Biochemist: The target is a tetratricopeptide repeat protein from Clostridium sporogenes, possibly a single domain of it.

Target sequence: MHIKRTYIYIELLEKIIKIDESDEYLYEEIINGYILLKEFKKAIEYCNRYFEKFKKSEKPYLLIMKIYFINKNRTKFNKVLEKLKESNIILNKDSLNLIKFWLEGEI

Starting minibinder, 89 residues: MSLEEELIEKAEELAKIAKEGGSNGINILVKIVKIRLFGDPDEIEKVKKSGKYEYIKEAMRSKGFSEEDIELFDEVEEMLEELLEEEEE

Backbone model:
């Protein structure tokens, strides 16, 4: 992963998202970029914006869970998982497998 | 103005044009930029041979964009290449 190129990419996407604020893909790319840079506070801030725009998407939940998995915070990871279960969002197979992978890993 | 700043300004202009094609136009642009910045040589060649660059240009033409606007896409591509060459050691 090239750190300088990641910052350039994120800066570009932050300009573009102001033009098209309803684009899920832009949120995912910005959030994953900040996760790779270990700027988790900014990643969570964008996850909250993503959730406010797309209340039926499981993706912001999965991204927040990814952050807490990386940071070995099982308590907050489980709290987000419980909120996802309560949301009644139907998860696809890839999302379920990803959650199973994280639960089987040591936090 | 630095090459990085110039690239970002031109890409912002291109994104405004692409938005007239909806989120699909912006997503294609972003995917091309991502592959150019982070893709390996095989991925880059696959995208170049895929016709995705020409797909974007034809989509712009179908929306009534001028050839000058379409040249902006080529300008962004040249700046991306220059930026990557400056980072090479």

What is the site like?

Structural biologist: It is mostly helical. The target's I8, Y9, L12, L13, I16, I19, Y25 and L26 offer nonpolar surface, flanked by charges such as R5, K15, D20 and E29. Binder helices 1, 2 and 5 cover it. All structures and binding outcomes here are computed, not measured.

Biochemist: What do the binder replacements K31F and L37Y do in helix 2?

Structural biologist: This variant underperforms badly in silico. Originally K31 lies against target Y25, while L37 touches target Y9 and hydrogen-bonds to target R5 through its backbone. The aromatic pair yields no reliable pose, so contacts cannot explain the result.

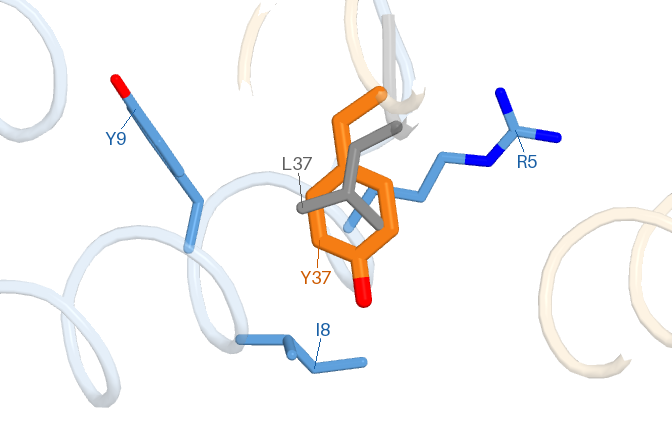
Binder L37Y near target R5, I8 and Y9, with the old side chain gray, the new one orange and target residues blue. Here and below, any dashes link polar atoms that lie close in one sampled model; only those that persist from model to model count as bonds in the text.

Biochemist: And A11V in helix 1, with K31D?

Structural biologist: The pair is expected to enhance affinity and becomes the current lead. Valine keeps alanine's contact with target L12 while offering more nonpolar surface. Aspartate hydrogen-bonds to target Y25, where lysine only packed. Either could help, despite a lost hydrogen bond between binder S23 and target D20.

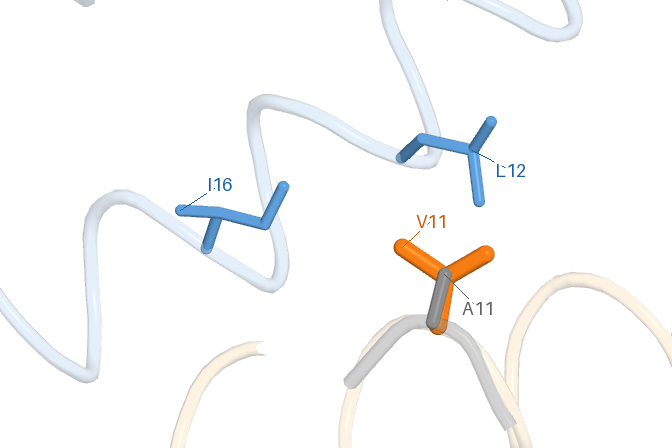
Binder A11V beside target L12 and I16.

Biochemist: What about D31L with L37F?

Structural biologist: That is predicted to destabilize the complex. F37 keeps the backbone bond and spreads over target R5, I8, Y9 and L12, but L31 loses hold of target Y25, and binder V30 leaves target Y9. The ring may disturb neighboring packing, though the replacements cannot be separated.

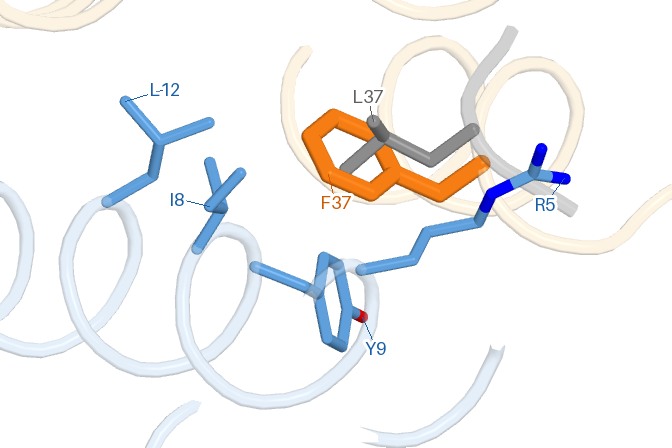
Binder L37F among target R5, I8, Y9 and L12.

Biochemist: How does L84V fare in helix 5?

Structural biologist: It outperforms the current lead in silico and takes its place. Both side chains rest on target R5, but now binder E88 forms a salt bridge with that arginine, binder L7 meets target L12, and binder V33 meets target Y9. The smaller residue may let the helices settle better.

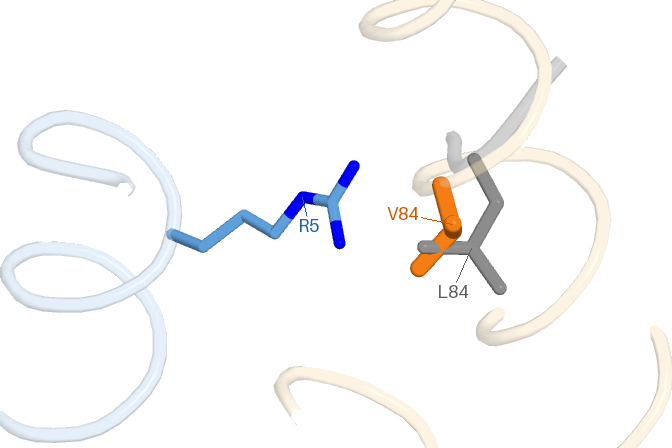
Binder L84V beside target R5.

Biochemist: And I26L, in helix 2?

Structural biologist: Predicted affinity is essentially unchanged. Isoleucine touches target I16 and target L26, whereas leucine retains only the first. That second contact seems dispensable.

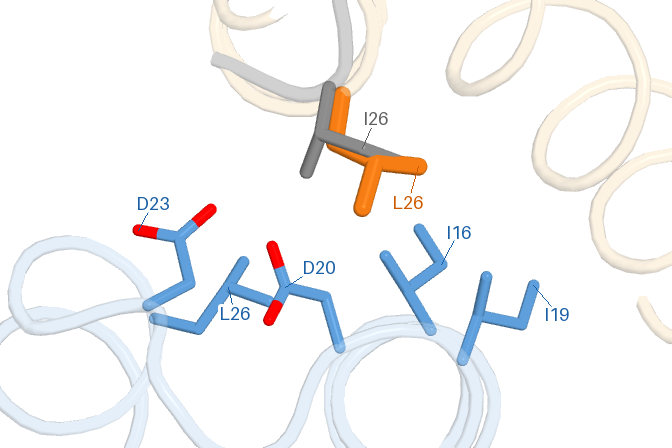
Binder I26L near target I16, I19, D20, D23 and L26.

Biochemist: What happens with I8H in helix 1?

Structural biologist: It is computed to be neutral. Histidine keeps isoleucine's contacts with target L12 and K15 but leaves target E11. Binder E4 loses a salt bridge to target K4 and nears the like-charged target E11, perhaps offset by new packing from binder L29 and L37.

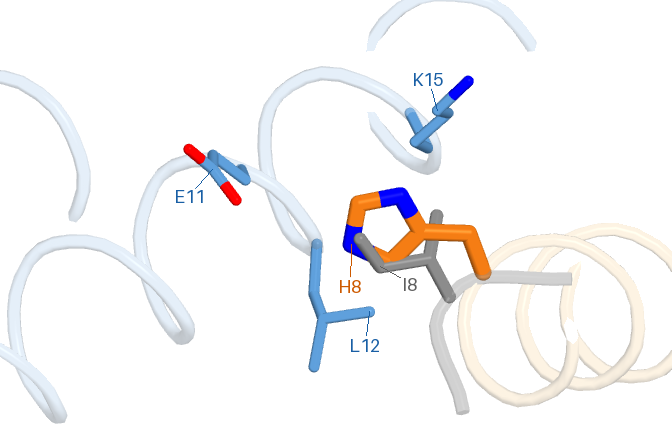
Binder I8H beside target E11, L12 and K15.

Biochemist: Suppose we combine E12Q in helix 1 with D31E?

Structural biologist: The variant performs about like the current lead in silico. Glutamine rests against target K15, which glutamate only grazed. The longer E31 loses steady contact with target Y25, so that hydrogen bond may not be essential.

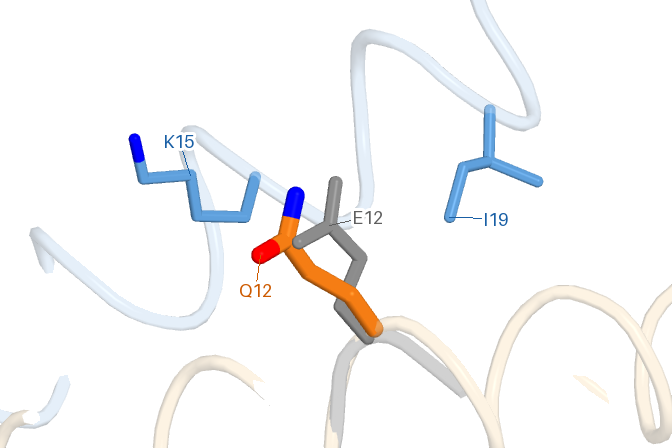
Binder E12Q near target K15 and I19.

Biochemist: What of A15L, also in helix 1, with D31H?

Structural biologist: Together they are expected to reduce affinity sharply. Leucine reaches target I19 as well as alanine's partner, target I16, while H31 disengages from target Y25. Binder L7, V11 and K16 all lose nonpolar contacts. Leucine may wedge helix 1 away, although histidine could contribute.

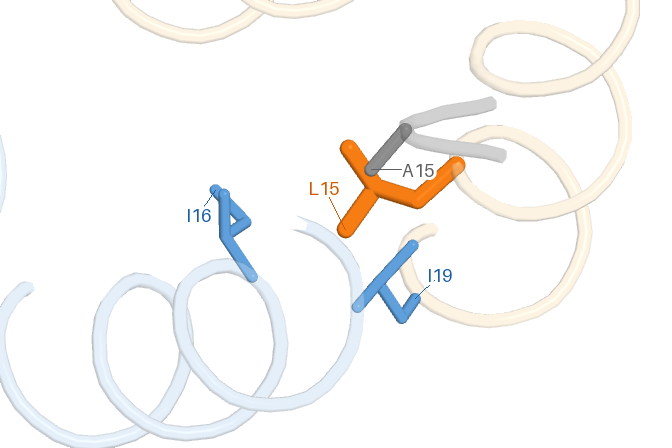
Binder A15L against target I16 and I19.

Biochemist: And V33M in helix 2?

Structural biologist: Little changes in predicted stability. The flexible methionine trades valine's contact with target Y9 for target L12 and I16, apparently an even exchange of nonpolar surface.

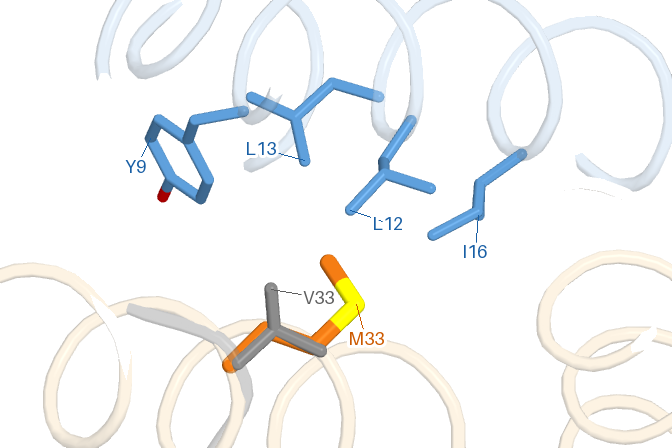
Binder V33M among target Y9, L12, L13 and I16.

Biochemist: How about L37I?

Structural biologist: It is expected to bind about as well as the current lead. Isoleucine preserves the backbone bond and the contact with target Y9, adding packing on target R5. Binder V30 loses target Y9, however, and the shifts appear to balance.

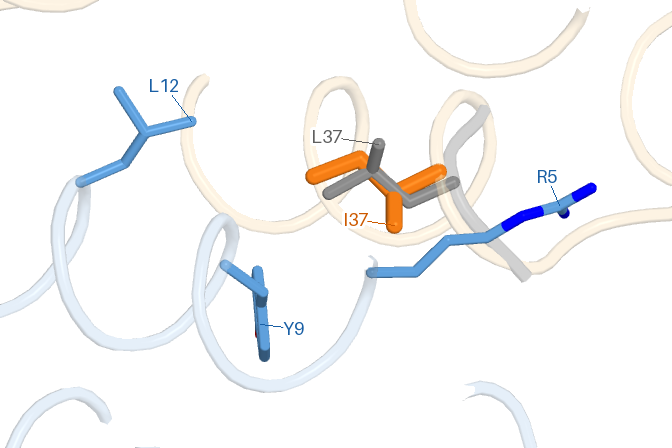
Binder L37I near target R5, Y9 and L12.

Biochemist: What if I26L comes with F65L?

Structural biologist: The pair is computed to make no appreciable difference. Binder L26 now touches target D20 instead of the nonpolar patch, while binder V30 picks up target I16. Position 65 lies in a loop, and neither side chain there steadily engages the target.

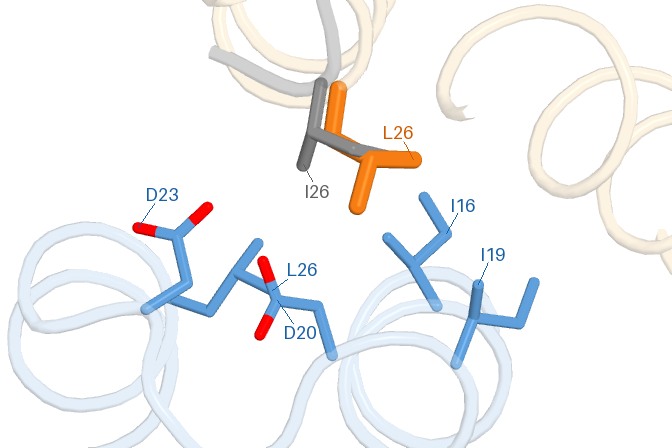
Binder I26L near target I16, I19, D20, D23 and L26.

Biochemist: And E12Q alone?

Structural biologist: Expected affinity stays level. Glutamine again settles against target K15, and giving up the negative charge seems to cost little. This also suggests that it was not masking a large penalty from D31E.

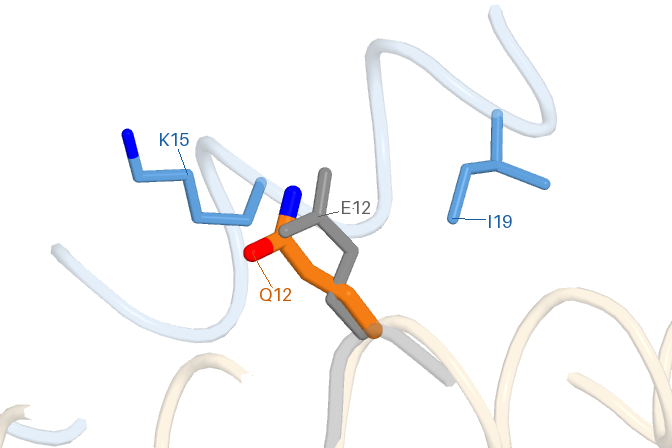
Binder E12Q beside target K15 and I19.

Biochemist: What does I26L do alongside V33W?

Structural biologist: This variant is expected to be a weaker binder. Binder L26 touches target I16 and D20, while tryptophan abandons target Y9 for target I16. Since I26L alone is neutral, suspicion falls on the indole or the combination. Methionine also leaves target Y9 without penalty, so bulk is the likelier cause.

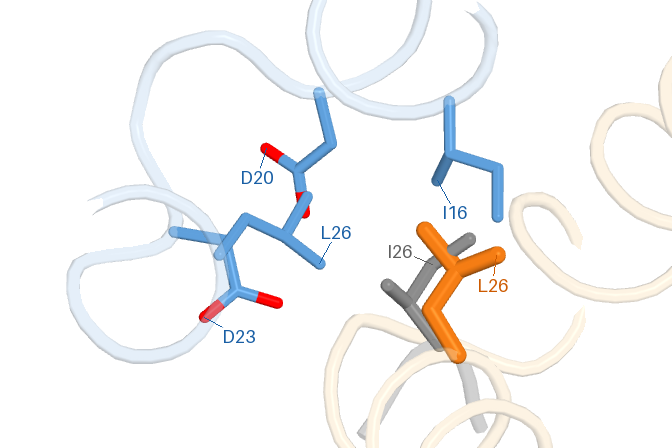
Binder I26L near target I16, D20, D23 and L26.

Biochemist: And E12T with E88K, at the end of helix 5?

Structural biologist: The computed effect is negligible. Threonine, like glutamate, only brushes target K15 and I19. Lysine forfeits the salt bridge to target R5, so that pairing looks expendable, perhaps because binder E87 also serves the arginine.

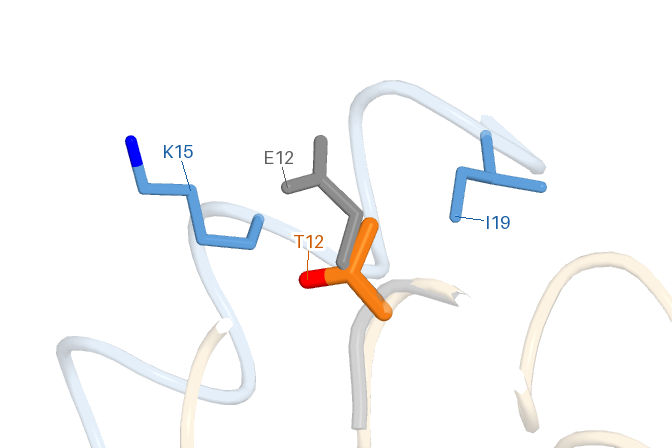
Binder E12T near target K15 and I19.

Biochemist: What about K19N in helix 1?

Structural biologist: It is predicted to leave stability about the same. Asparagine keeps lysine's contact with target I19 but loses the salt bridge to target D20. Binder I26 gains target I19, which may compensate.

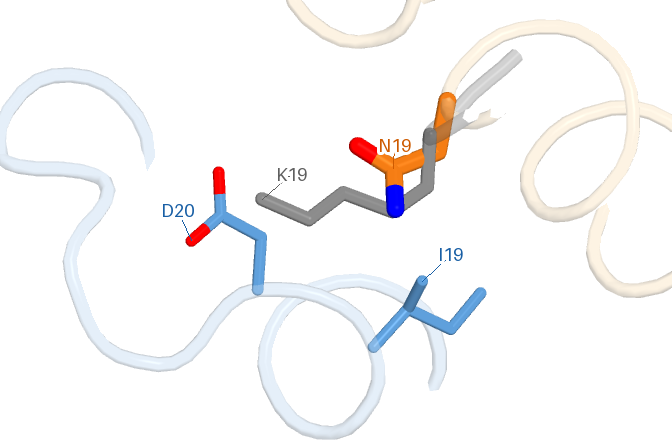
Binder K19N beside target I19 and D20.

Biochemist: And L7F with K19L, both in helix 1?

Structural biologist: That combination is computed to be unfavorable. L19 touches target I19 and D20 without a salt bridge, and F7 shifts from target L12 to target I8. Binder V11, V33 and L83 lose their respective contacts with target I16, Y9 and I8. The ring may disrupt this packing, though it is not isolated here.

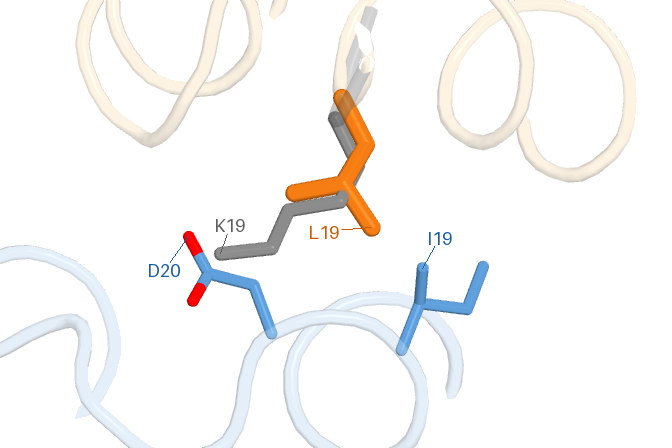
Binder K19L beside target I19 and D20.

Biochemist: How does L7F behave with V84W?

Structural biologist: The variant underperforms in silico. Tryptophan stays on target R5, as valine did, while F7 again moves to target I8 and the same neighboring contacts vanish. That repetition implicates phenylalanine, without clearing tryptophan.

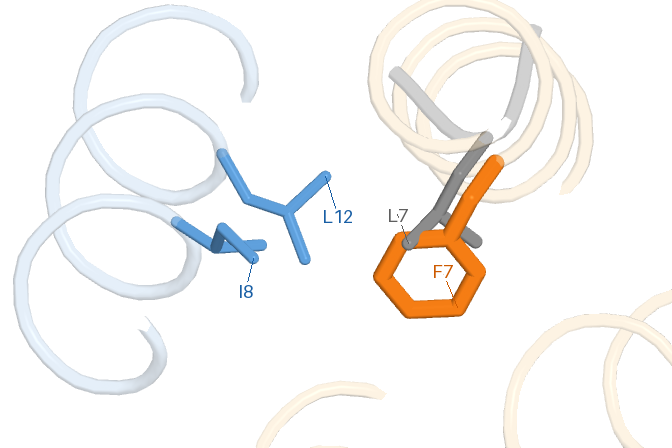
Binder L7F near target I8 and L12.

Biochemist: What about V33I with E87D in helix 5?

Structural biologist: They are predicted to stabilize the complex, and the variant becomes the current lead. Isoleucine keeps valine's contact with target Y9 and adds a little nonpolar bulk. The shorter aspartate retains the salt bridge to target R5 and also touches target K4, suiting that basic patch. Their shares cannot be separated.

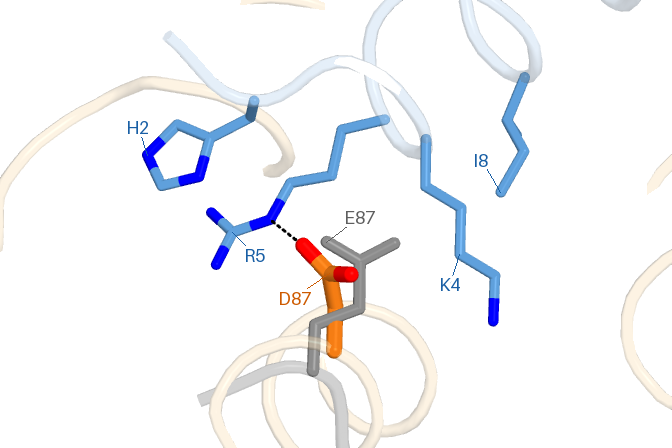
Binder E87D among target H2, K4, R5 and I8.

Biochemist: And A15D?

Structural biologist: It is expected to be a much weaker binder. Alanine's contact with target I16 gives way to a carboxylate near target D20, and binder K16 loses target I19. Charge repulsion and lost nonpolar packing probably both contribute.

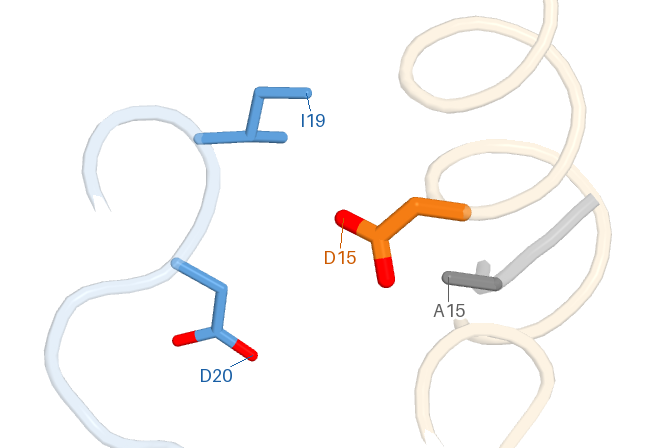
Binder A15D near target I19 and D20, with the old binder laid onto the new pose.

Biochemist: Which design is best overall?

Structural biologist: The one carrying A11V, K31D, V33I, L84V and E87D. It far outperforms the starting design in silico, with a confidently predicted interface.

Final sequence: MSLEEELIEKVEELAKIAKEGGSNGINILVDIIKIRLFGDPDEIEKVKKSGKYEYIKEAMRSKGFSEEDIELFDEVEEMLEELVEEDEE

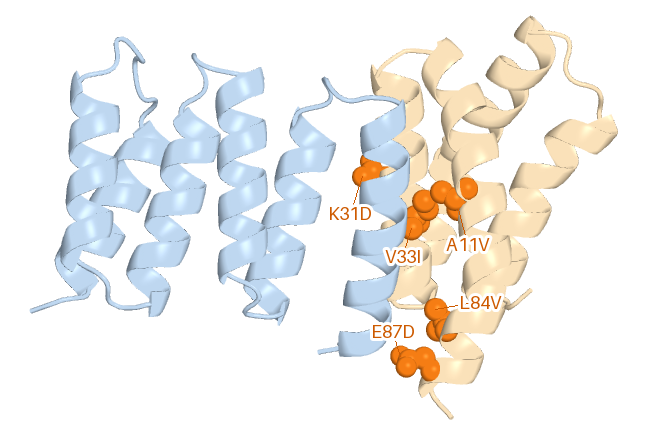
The whole final complex, with the target pale blue, the binder pale orange and side chains that differ from the start as orange spheres.

Biochemist: So what does this target want from a binder?

Structural biologist: The predictions favor modest aliphatic side chains over its nonpolar center: binder L7 and V11 on target L12, a small A15 on target I16, and V30, I33 and L37 around target Y9, joined by the aromatic F38. Near target R5 they favor a compact valine at binder 84 and an acid at 87. Binder D31 suits target Y25, though its hydrogen bond appears optional, and binder K34 pairs with target E29. Binder positions 8, 12, 19, 26 and 88 tolerate the changes seen in neutral variants.

The clearest thing to avoid is aspartate at binder 15, close to target D20. Leucine there and aromatics at binder 7, 31, 33, 37 or 84 also accompany weaker predicted binding, but only in paired replacements, so those warnings are less certain.